Student: The target is a conserved domain protein from Parvimonas: MKDYLFIYKNEEKIEYGKVINSKLNSYFVKVFSDFEIGDIYRVRVVKKVDSLQCFFVELKNGKNGFLDFKDTIGEVKVGDVIFVEIYKINAGEKAPNVSMNFSVSSMFSVISYKNREDILISKN
The starting binder is a nanobody: QVQLVESGGGLVQAGGSLRLSCAASGFTISDDYVHWYRQAPGKEREWVAAISESGGSTHYADSVKGRFTISRDNAKNTVYLQMNSLKPEDTAVYYCNVFRLRGYGYGSRYWGQGTQVTVSA

This is the structural model for those sequences.
């Protein structure tokens, strides 16, 4: 077969493209940010800020998450281990917003492209 | 410019005591939550204890509760970890960690270099 689609994924990136007549026809790469909306993490609460009505939690790679009191379930204190979902990615150095109230929507997404015949990603 | 220096580690027999210090320079530690973490060889870093800005709240991992005491002397810009009834399982490099609030949704974490604690049987 001379023509095929390929996908390669690791923790840092997803690469995909197609080969036509044994030559690379298209190539795309998405370098993952550290976090994505809908990701669920097991995290430790590292600071309570009463004046801002929030907690900070420790995410991976030394990054923090921002947990508003309104997004908590039950009593939360510094040192606790909790599960949180990322619901907003913020620009710059501002921590992603996280919540203990998980979304029940689909855990899967289909990556769509527009006006790009040479990109197709599907689950299986 | 921000620096945390741990000290007070060493070799001690099981049942003994050590007091670790975390001295801050380049900032005033009294505005910050301070944590102790530890990491044994081949294991993930483990949270040990935390103390609030004023020292009014302290928190401990179950594995050290009743044996370790976190405290602070804000006049000396220093946080302490008093470790009593030490066990071989407490052997690790101990790290001081400061969480500095910089604003709504903004926080910075600073780490010291670590101090080795070795508890012999």
């Amino acid at each position: 077969m001379k023509d095929y689609l390929f996908i390669y994924k690791n923790e840092e990136k997803i690469e995909y493209g197609k080969v036509i007549n044994s030559k690379l026809n298209s190539y795309f790469v998405k370098v993952f940010s550290d976090f994505e909306i809908g990701d669920i993490y097991r995290v430790r609460v590292v600071k309570k800020v009463d004046s801002l009505q929030c907690f900070f939690v420790e995410l991976k790679n030394g990054k923090n998450g921002f947990l508003d009191f309104k997004d908590t379930i039950g009593e939360v204190k510094v040192g606790d281990v909790i599960f949180v979902e990322i619901y907003k990615i913020n620009a710059g150095e501002k921590a992603p917003n996280v919540s203990m109230n998980f979304s029940v929507s689909s855990m899967f997404s289909v990556i769509s492209y527009k006006n790009r015949e040479d990109i197709l990603i599907s689950k299986n | 410019q921000v620096q945390l220096v741990e000290s007070g580690g060493g070799l001690v027999q099981a049942g003994g005591s050590l007091r670790l210090s975390c001295a801050a320079s380049g900032f005033t530690i009294s505005d910050d939550y301070v944590h102790w973490y530890r990491q044994a060889p081949g294991k993930e870093r483990e949270w040990v204890a935390a103390i609030s800005e004023s020292g009014g709240s302290t928190h401990y991992a179950d594995s050290v509760k009743g044996r370790f005491t976190i405290s602070r002397d804000n006049a000396k810009n220093t946080v302490y970890l008093q470790m009593n009834s030490l066990k071989p399982e407490d052997t690790a490099v101990y790290y001081c960690n400061v969480f500095r609030l910089r604003g709504y949704g903004y926080g910075s974490r600073y780490w010291g270099q670590g101090t080795q604690v070795t508890v012999s049987a």
Where do they meet?

Tutor: Mostly on the target's strands and loops, where hydrophobic Val46, Phe56, Phe66 and Val78 lie among charged Lys47, Glu58, Glu93 and Lys94. Numbering runs sequentially along each chain, without an antibody scheme. Every structure and outcome here is computed, and none has been confirmed by experiment.

Student: Every replacement is in the binder. His59 in CDR2 touches target Val78 and hydrogen-bonds to its backbone; Tyr106 in CDR3 lies against target Glu93 and Lys94. Do His59 to Met and Tyr106 to Lys make a better or worse binder?

Tutor: A worse one, by prediction. No reliable pose emerges, so the cause is uncertain, though lysine may be unwelcome beside target Lys94.

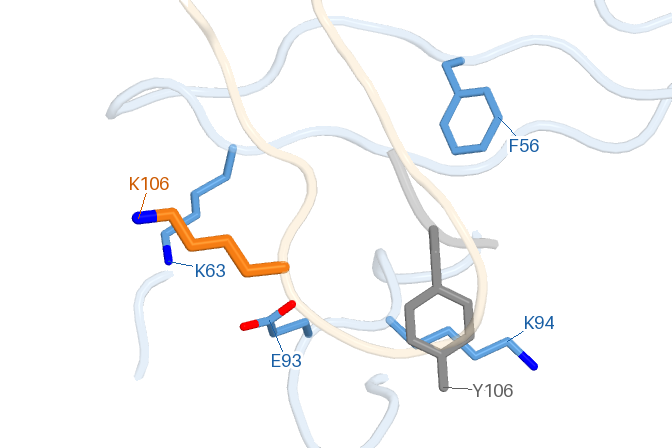
Tyr106 to Lys on the earlier pose, near target Glu93 and Lys94, with the old side chain gray, the new orange and the target blue. The close-ups each come from a single predicted structure, whose polar contacts are dashed; the text follows the consensus of the predictions, so the two can differ.

Student: Glu53 in CDR2 salt-bridges target Lys47, and Gly103 in CDR3 grazes target Leu52 and Phe56. With Glu53 to Ala and Gly103 to Asp, is binding stronger or weaker?

Tutor: Predicted weaker. The pose is uncertain, but alanine cannot keep that bridge, and aspartate may suit hydrophobic neighbours poorly.

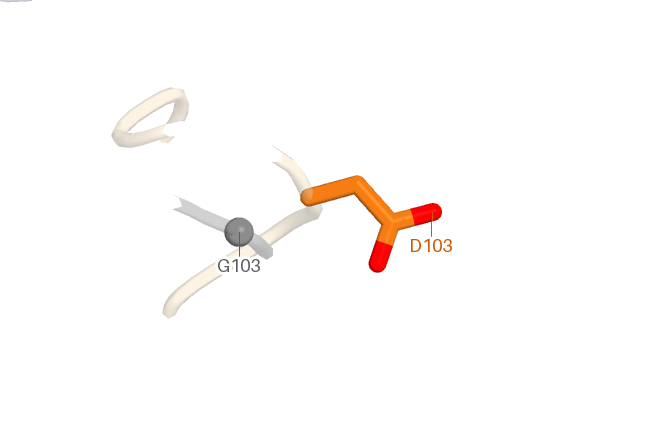
Gly103 to Asp, with no target residue close enough to draw.

Student: Tyr33 in CDR1 rests on target Lys47 and Val78, and Tyr104 in CDR3 on target Leu52 and Phe66. What is the impact of Tyr33 to Leu, Tyr104 to Trp and Tyr106 to Arg?

Tutor: Strongly negative, the prediction says. Three contacting rings change together and no dependable pose remains, so blame cannot be assigned.

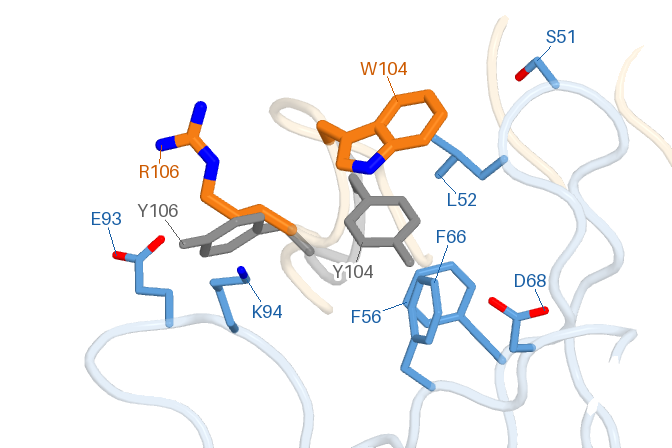
Tyr104 to Trp and Tyr106 to Arg, with target Leu52, Phe66, Glu93 and Lys94.

Student: His35 in CDR1 and Gly105 in CDR3 hydrogen-bond to the backbones of target Val46 and Ala95, respectively. Do His35 to Ile and Gly105 to Trp give a stronger or weaker binder than the running best?

Tutor: A far weaker one is predicted, with no trustworthy pose. Isoleucine cannot make histidine's side-chain bond, and tryptophan may be too bulky.

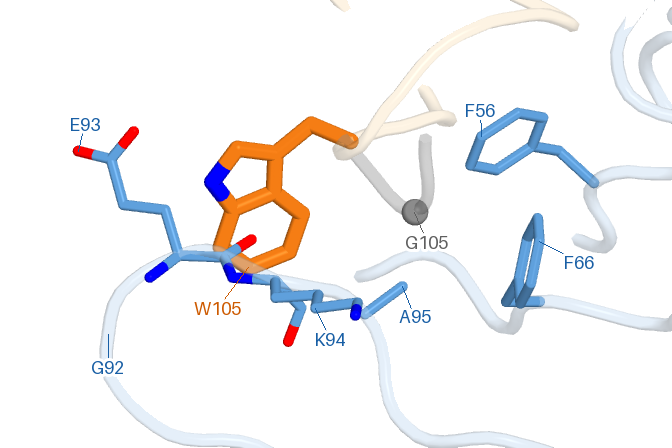
Gly105 to Trp on the earlier pose, near target Phe56, Phe66 and Ala95.

Student: Asp32 in CDR1 brushes target Lys47. With Asp32 to Glu and Tyr104 to Leu, does the mutant retain, exceed or fall short of the running best's binding?

Tutor: It is predicted to fall short. The pose is too uncertain for contacts to explain why.

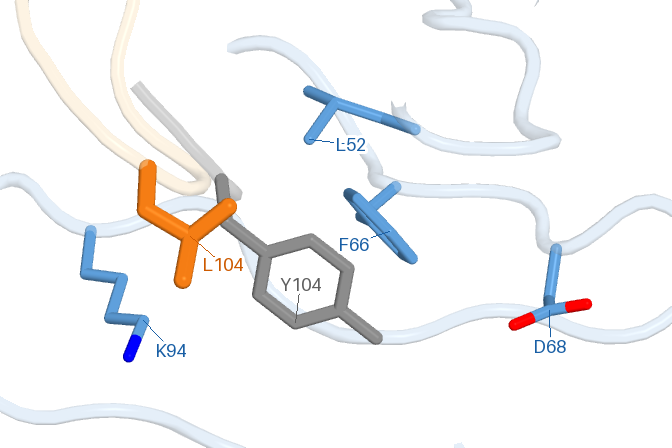
Tyr104 to Leu, with target Leu52 and Phe66.

Student: Ala50 in CDR2 just reaches target Val78. Are Ala50 to Leu, His59 to Leu and Gly105 to Lys together affinity-enhancing, reducing or neutral?

Tutor: Affinity-reducing, as modelled, again without a settled pose. Two leucines might crowd target Val78, or the lysine might be repelled by target Lys94.

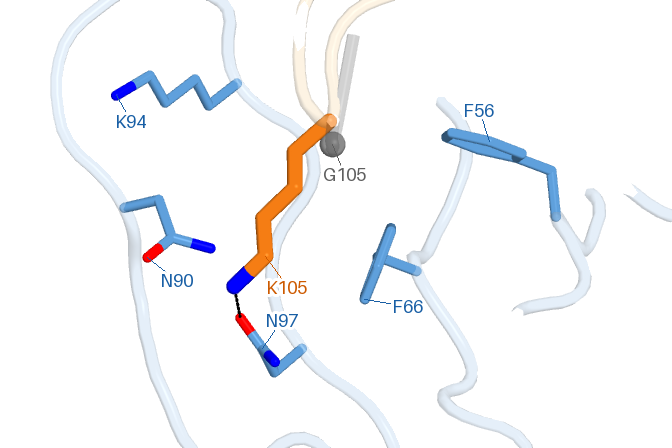
Gly105 to Lys, with target Phe56, Phe66 and Lys94.

Student: Gly56 in CDR2 has no steady target contact. Do Gly56 to Ser and His59 to Tyr make a better or worse binder?

Tutor: A better one is predicted, and both carry forward. Tyr59 loses the hydrogen bond but still lies on target Val78, perhaps helped by its broader ring; Ser56 makes no lasting contact. Elsewhere, binder Arg109 gains backbone bonds to target Gly62 and Lys63.

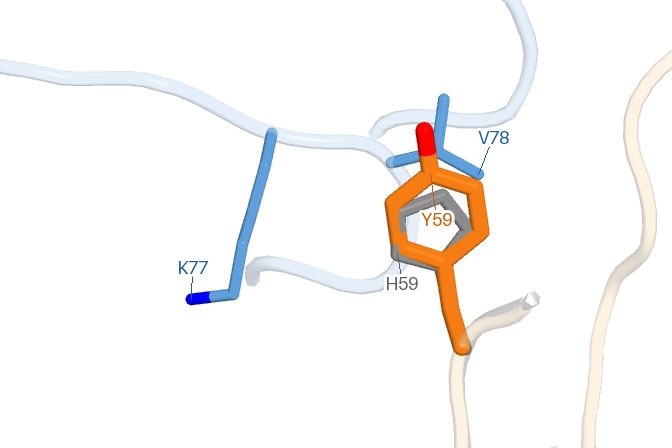
His59 to Tyr, with target Lys77 and Val78.

Student: Arg100 in CDR3 also lacks steady contact. With Tyr33 to Trp, Arg100 to Lys and Gly105 to Arg, is binding stronger or weaker?

Tutor: Predicted weaker. Trp33 adds target Lys48, and Arg105 reaches target Phe66 and Asn97. However, binder Glu53 loses its salt bridge, and binder Phe99 and Leu101 lose some packing. The larger side chains may displace useful contacts.

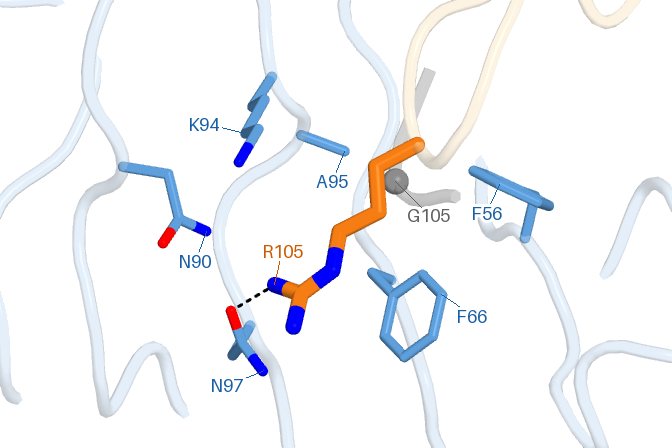
Gly105 to Arg, with target Phe66, Ala95 and Asn97.

Student: Asp31 in CDR1 skims target Lys47, and Tyr104 now also touches target Lys94. What is the impact of Asp31 to Asn, Tyr59 to Phe and Tyr104 to Leu?

Tutor: Negligible, by prediction, so the running best stands. Phe59 still covers target Val78, suggesting the hydroxyl is dispensable. Leu104 gives up most of its packing, apparently at little cost here.

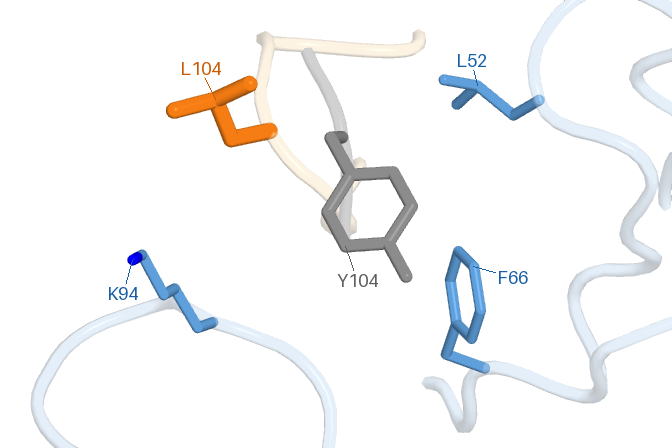
Tyr104 to Leu, with target Leu52, Phe66 and Lys94.

Student: Gly105 still bonds to target Ala95, and Tyr106 lies on target Glu93 and Lys94. Do Gly105 to Met and Tyr106 to Ile give a stronger or weaker binder?

Tutor: A stronger one is predicted, and both join the running best. Met105 keeps the backbone bond and adds packing on target Phe66 and Lys94, while Ile106 keeps tyrosine's partners. Flexible, uncharged methionine plausibly suits that surface, although binder Leu101 and Tyr104 each lose a contact.

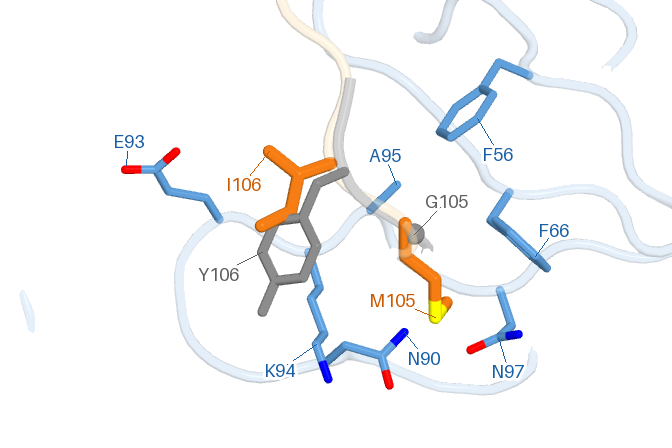
Gly105 to Met and Tyr106 to Ile, with target Phe66, Glu93, Lys94 and Ala95.

Student: Tyr104 now touches target Leu52, and Arg109 in CDR3 salt-bridges target Glu58 and bonds to target Gly62. Do Tyr104 to Phe and Arg109 to His retain, exceed or fall short of that binding?

Tutor: They are predicted to retain it, and neither is kept. Phe104 stays on target Leu52. Target Glu58 loses the bridge and its bond to binder Tyr37, but His109 may compensate by touching target Val46 and Gly62 and hydrogen-bonding to target Asn64.

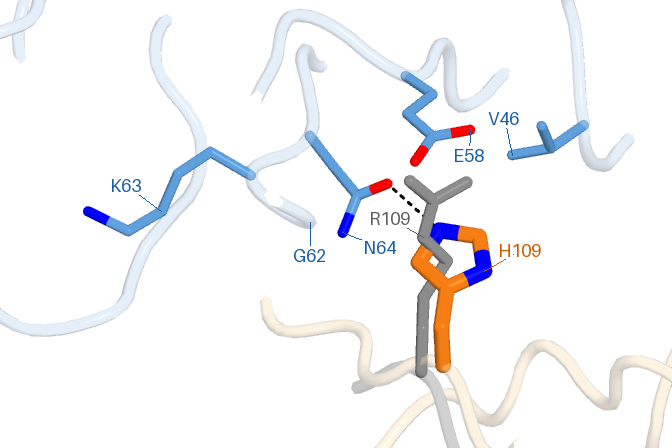
Arg109 to His, with target Val46, Glu58, Gly62 and Asn64.

Student: How would you categorise Tyr33 to Val, at target Lys47 and Val78, with Ile106 to Glu, at target Glu93 and Lys94?

Tutor: Sharply affinity-reducing in the prediction, with no credible pose. Valine may be too short, and glutamate may be repelled by target Glu93.

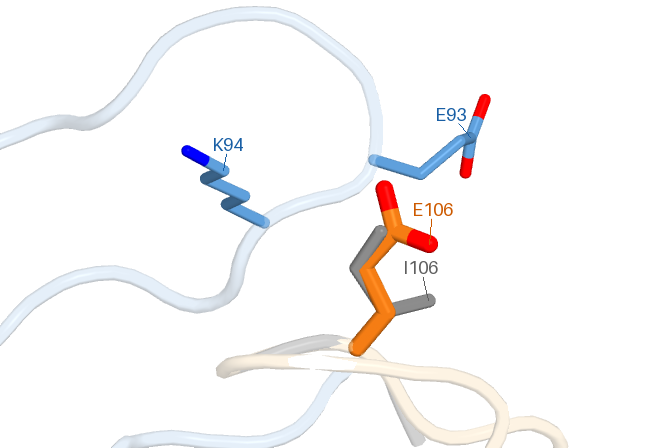
Ile106 to Glu, with target Glu93 and Lys94.

Student: Phe99 in CDR3 contacts target Val46, Lys47, Phe56 and Asn64. Do Phe99 to Ile and Ile106 to Leu make a better or worse binder?

Tutor: A far worse one is predicted, and the pose becomes unreliable. Losing that central ring seems the likelier cause, though it is not isolated.

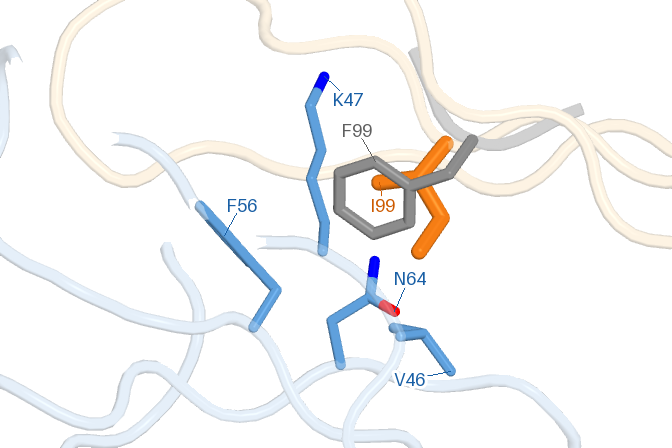
Phe99 to Ile, with target Val46, Lys47, Phe56 and Asn64.

Student: Tyr33 and Tyr59 share target Val78, and Met105 lies on target Phe66 and Lys94. With Tyr33 to Asp, Tyr59 to His and Met105 to Arg, is binding stronger or weaker?

Tutor: Predicted weaker, despite new polar bonds. Asp33 salt-bridges target Lys47 but leaves Val78, and His59 regains its backbone bond. Arg105 bonds to target Asn97 but nears the like charge of target Lys88. Lost packing and repulsion may outweigh the gains.

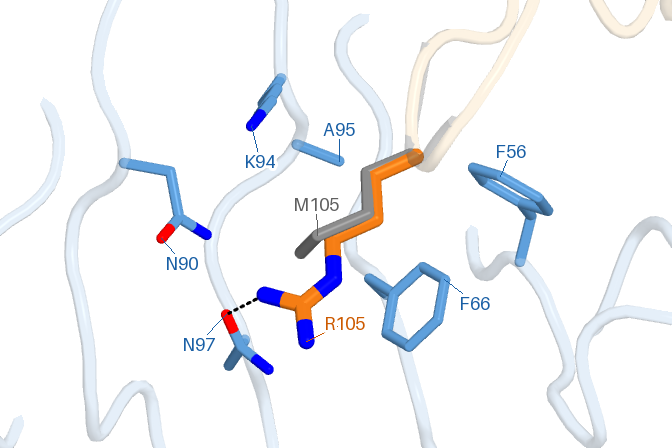
Met105 to Arg, with target Phe66, Lys94 and Asn97.

Student: Ser52 in CDR2 and Arg100 have no steady contacts, and Ser108 in CDR3 grazes target Asn64. What is the impact of Ser52 to Asp, Arg100 to Lys and Ser108 to Val?

Tutor: Positive, by prediction, and all three carry forward. Their contacts are essentially unchanged and do not explain it; an effect on loop shape is possible.

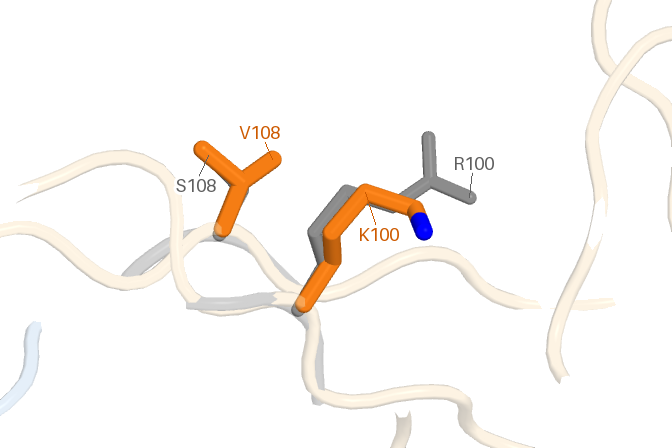
Ser108 to Val and Arg100 to Lys, with no target residue close enough to draw.

Student: Arg109 now engages target Glu58, Gly62, Lys63 and Asn64. Do Tyr33 to Leu and Arg109 to Ser give a stronger or weaker binder?

Tutor: A weaker one is predicted. Leu33 keeps target Lys47 and Val78, but Ser109 holds no steady contact, so losing arginine's network probably matters more.

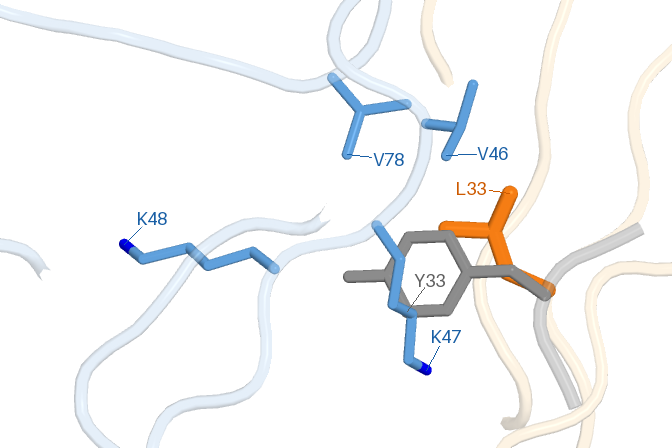
Tyr33 to Leu, with target Lys47 and Val78.

Student: Tyr33 rests on target Lys47 and Val78, and His35 bonds to target Val46. Do Tyr33 to Glu and His35 to Phe retain, exceed or fall short of the running best's binding?

Tutor: They are predicted to fall far short, with no dependable pose. Phenylalanine, like isoleucine earlier, cannot supply histidine's hydrogen bond, though Glu33 may contribute too.

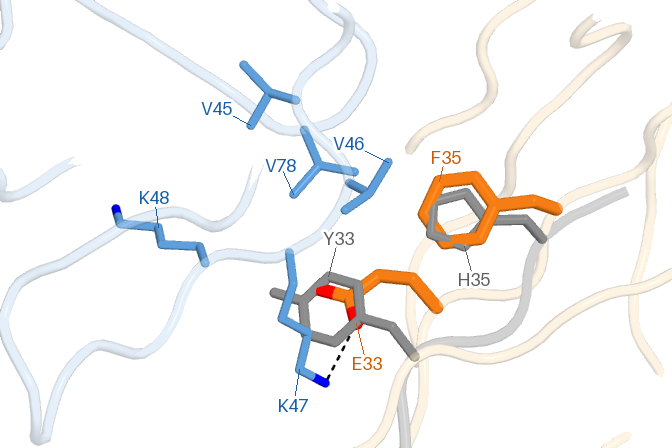
Tyr33 to Glu and His35 to Phe, with target Val46, Lys47 and Val78.

Student: Which design is best overall?

Tutor: The one carrying Asp52, Ser56, Tyr59, Lys100, Met105, Ile106 and Val108. It is predicted to bind far better than the start, with moderate confidence in its interface.
Its sequence is: QVQLVESGGGLVQAGGSLRLSCAASGFTISDDYVHWYRQAPGKEREWVAAIDESGSSTYYADSVKGRFTISRDNAKNTVYLQMNSLKPEDTAVYYCNVFKLRGYMIGVRYWGQGTQVTVSA

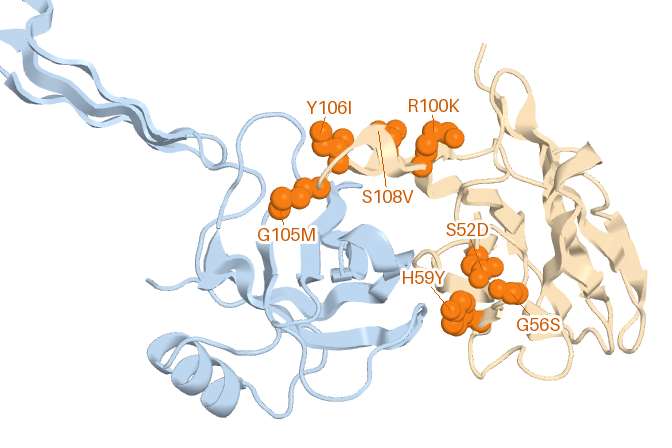
The final complex, target pale blue and binder pale orange, with side chains that differ from the start as orange spheres.

Student: What does this target want from a binder?

Tutor: The predictions favor aromatic rings at binder positions 33, 59 and 99, covering target Val78, Lys47, Val46 and Phe56. They favor His35 bonding to target Val46, Glu53 pairing with target Lys47, and arginine, or perhaps histidine, at 109 near target Glu58 and Asn64. Uncharged Met105 and Ile106 suit the patch around target Phe66 and Lys94, while binder position 104 is more tolerant. Framework Tyr37 and Trp47 also touch the target but are never varied.

They disfavor charges at 105 or 106, tryptophan at 105, a short side chain at 109, and replacing Tyr33, His35 or Phe99. Since replacements always come in groups, each single-position preference remains an inference.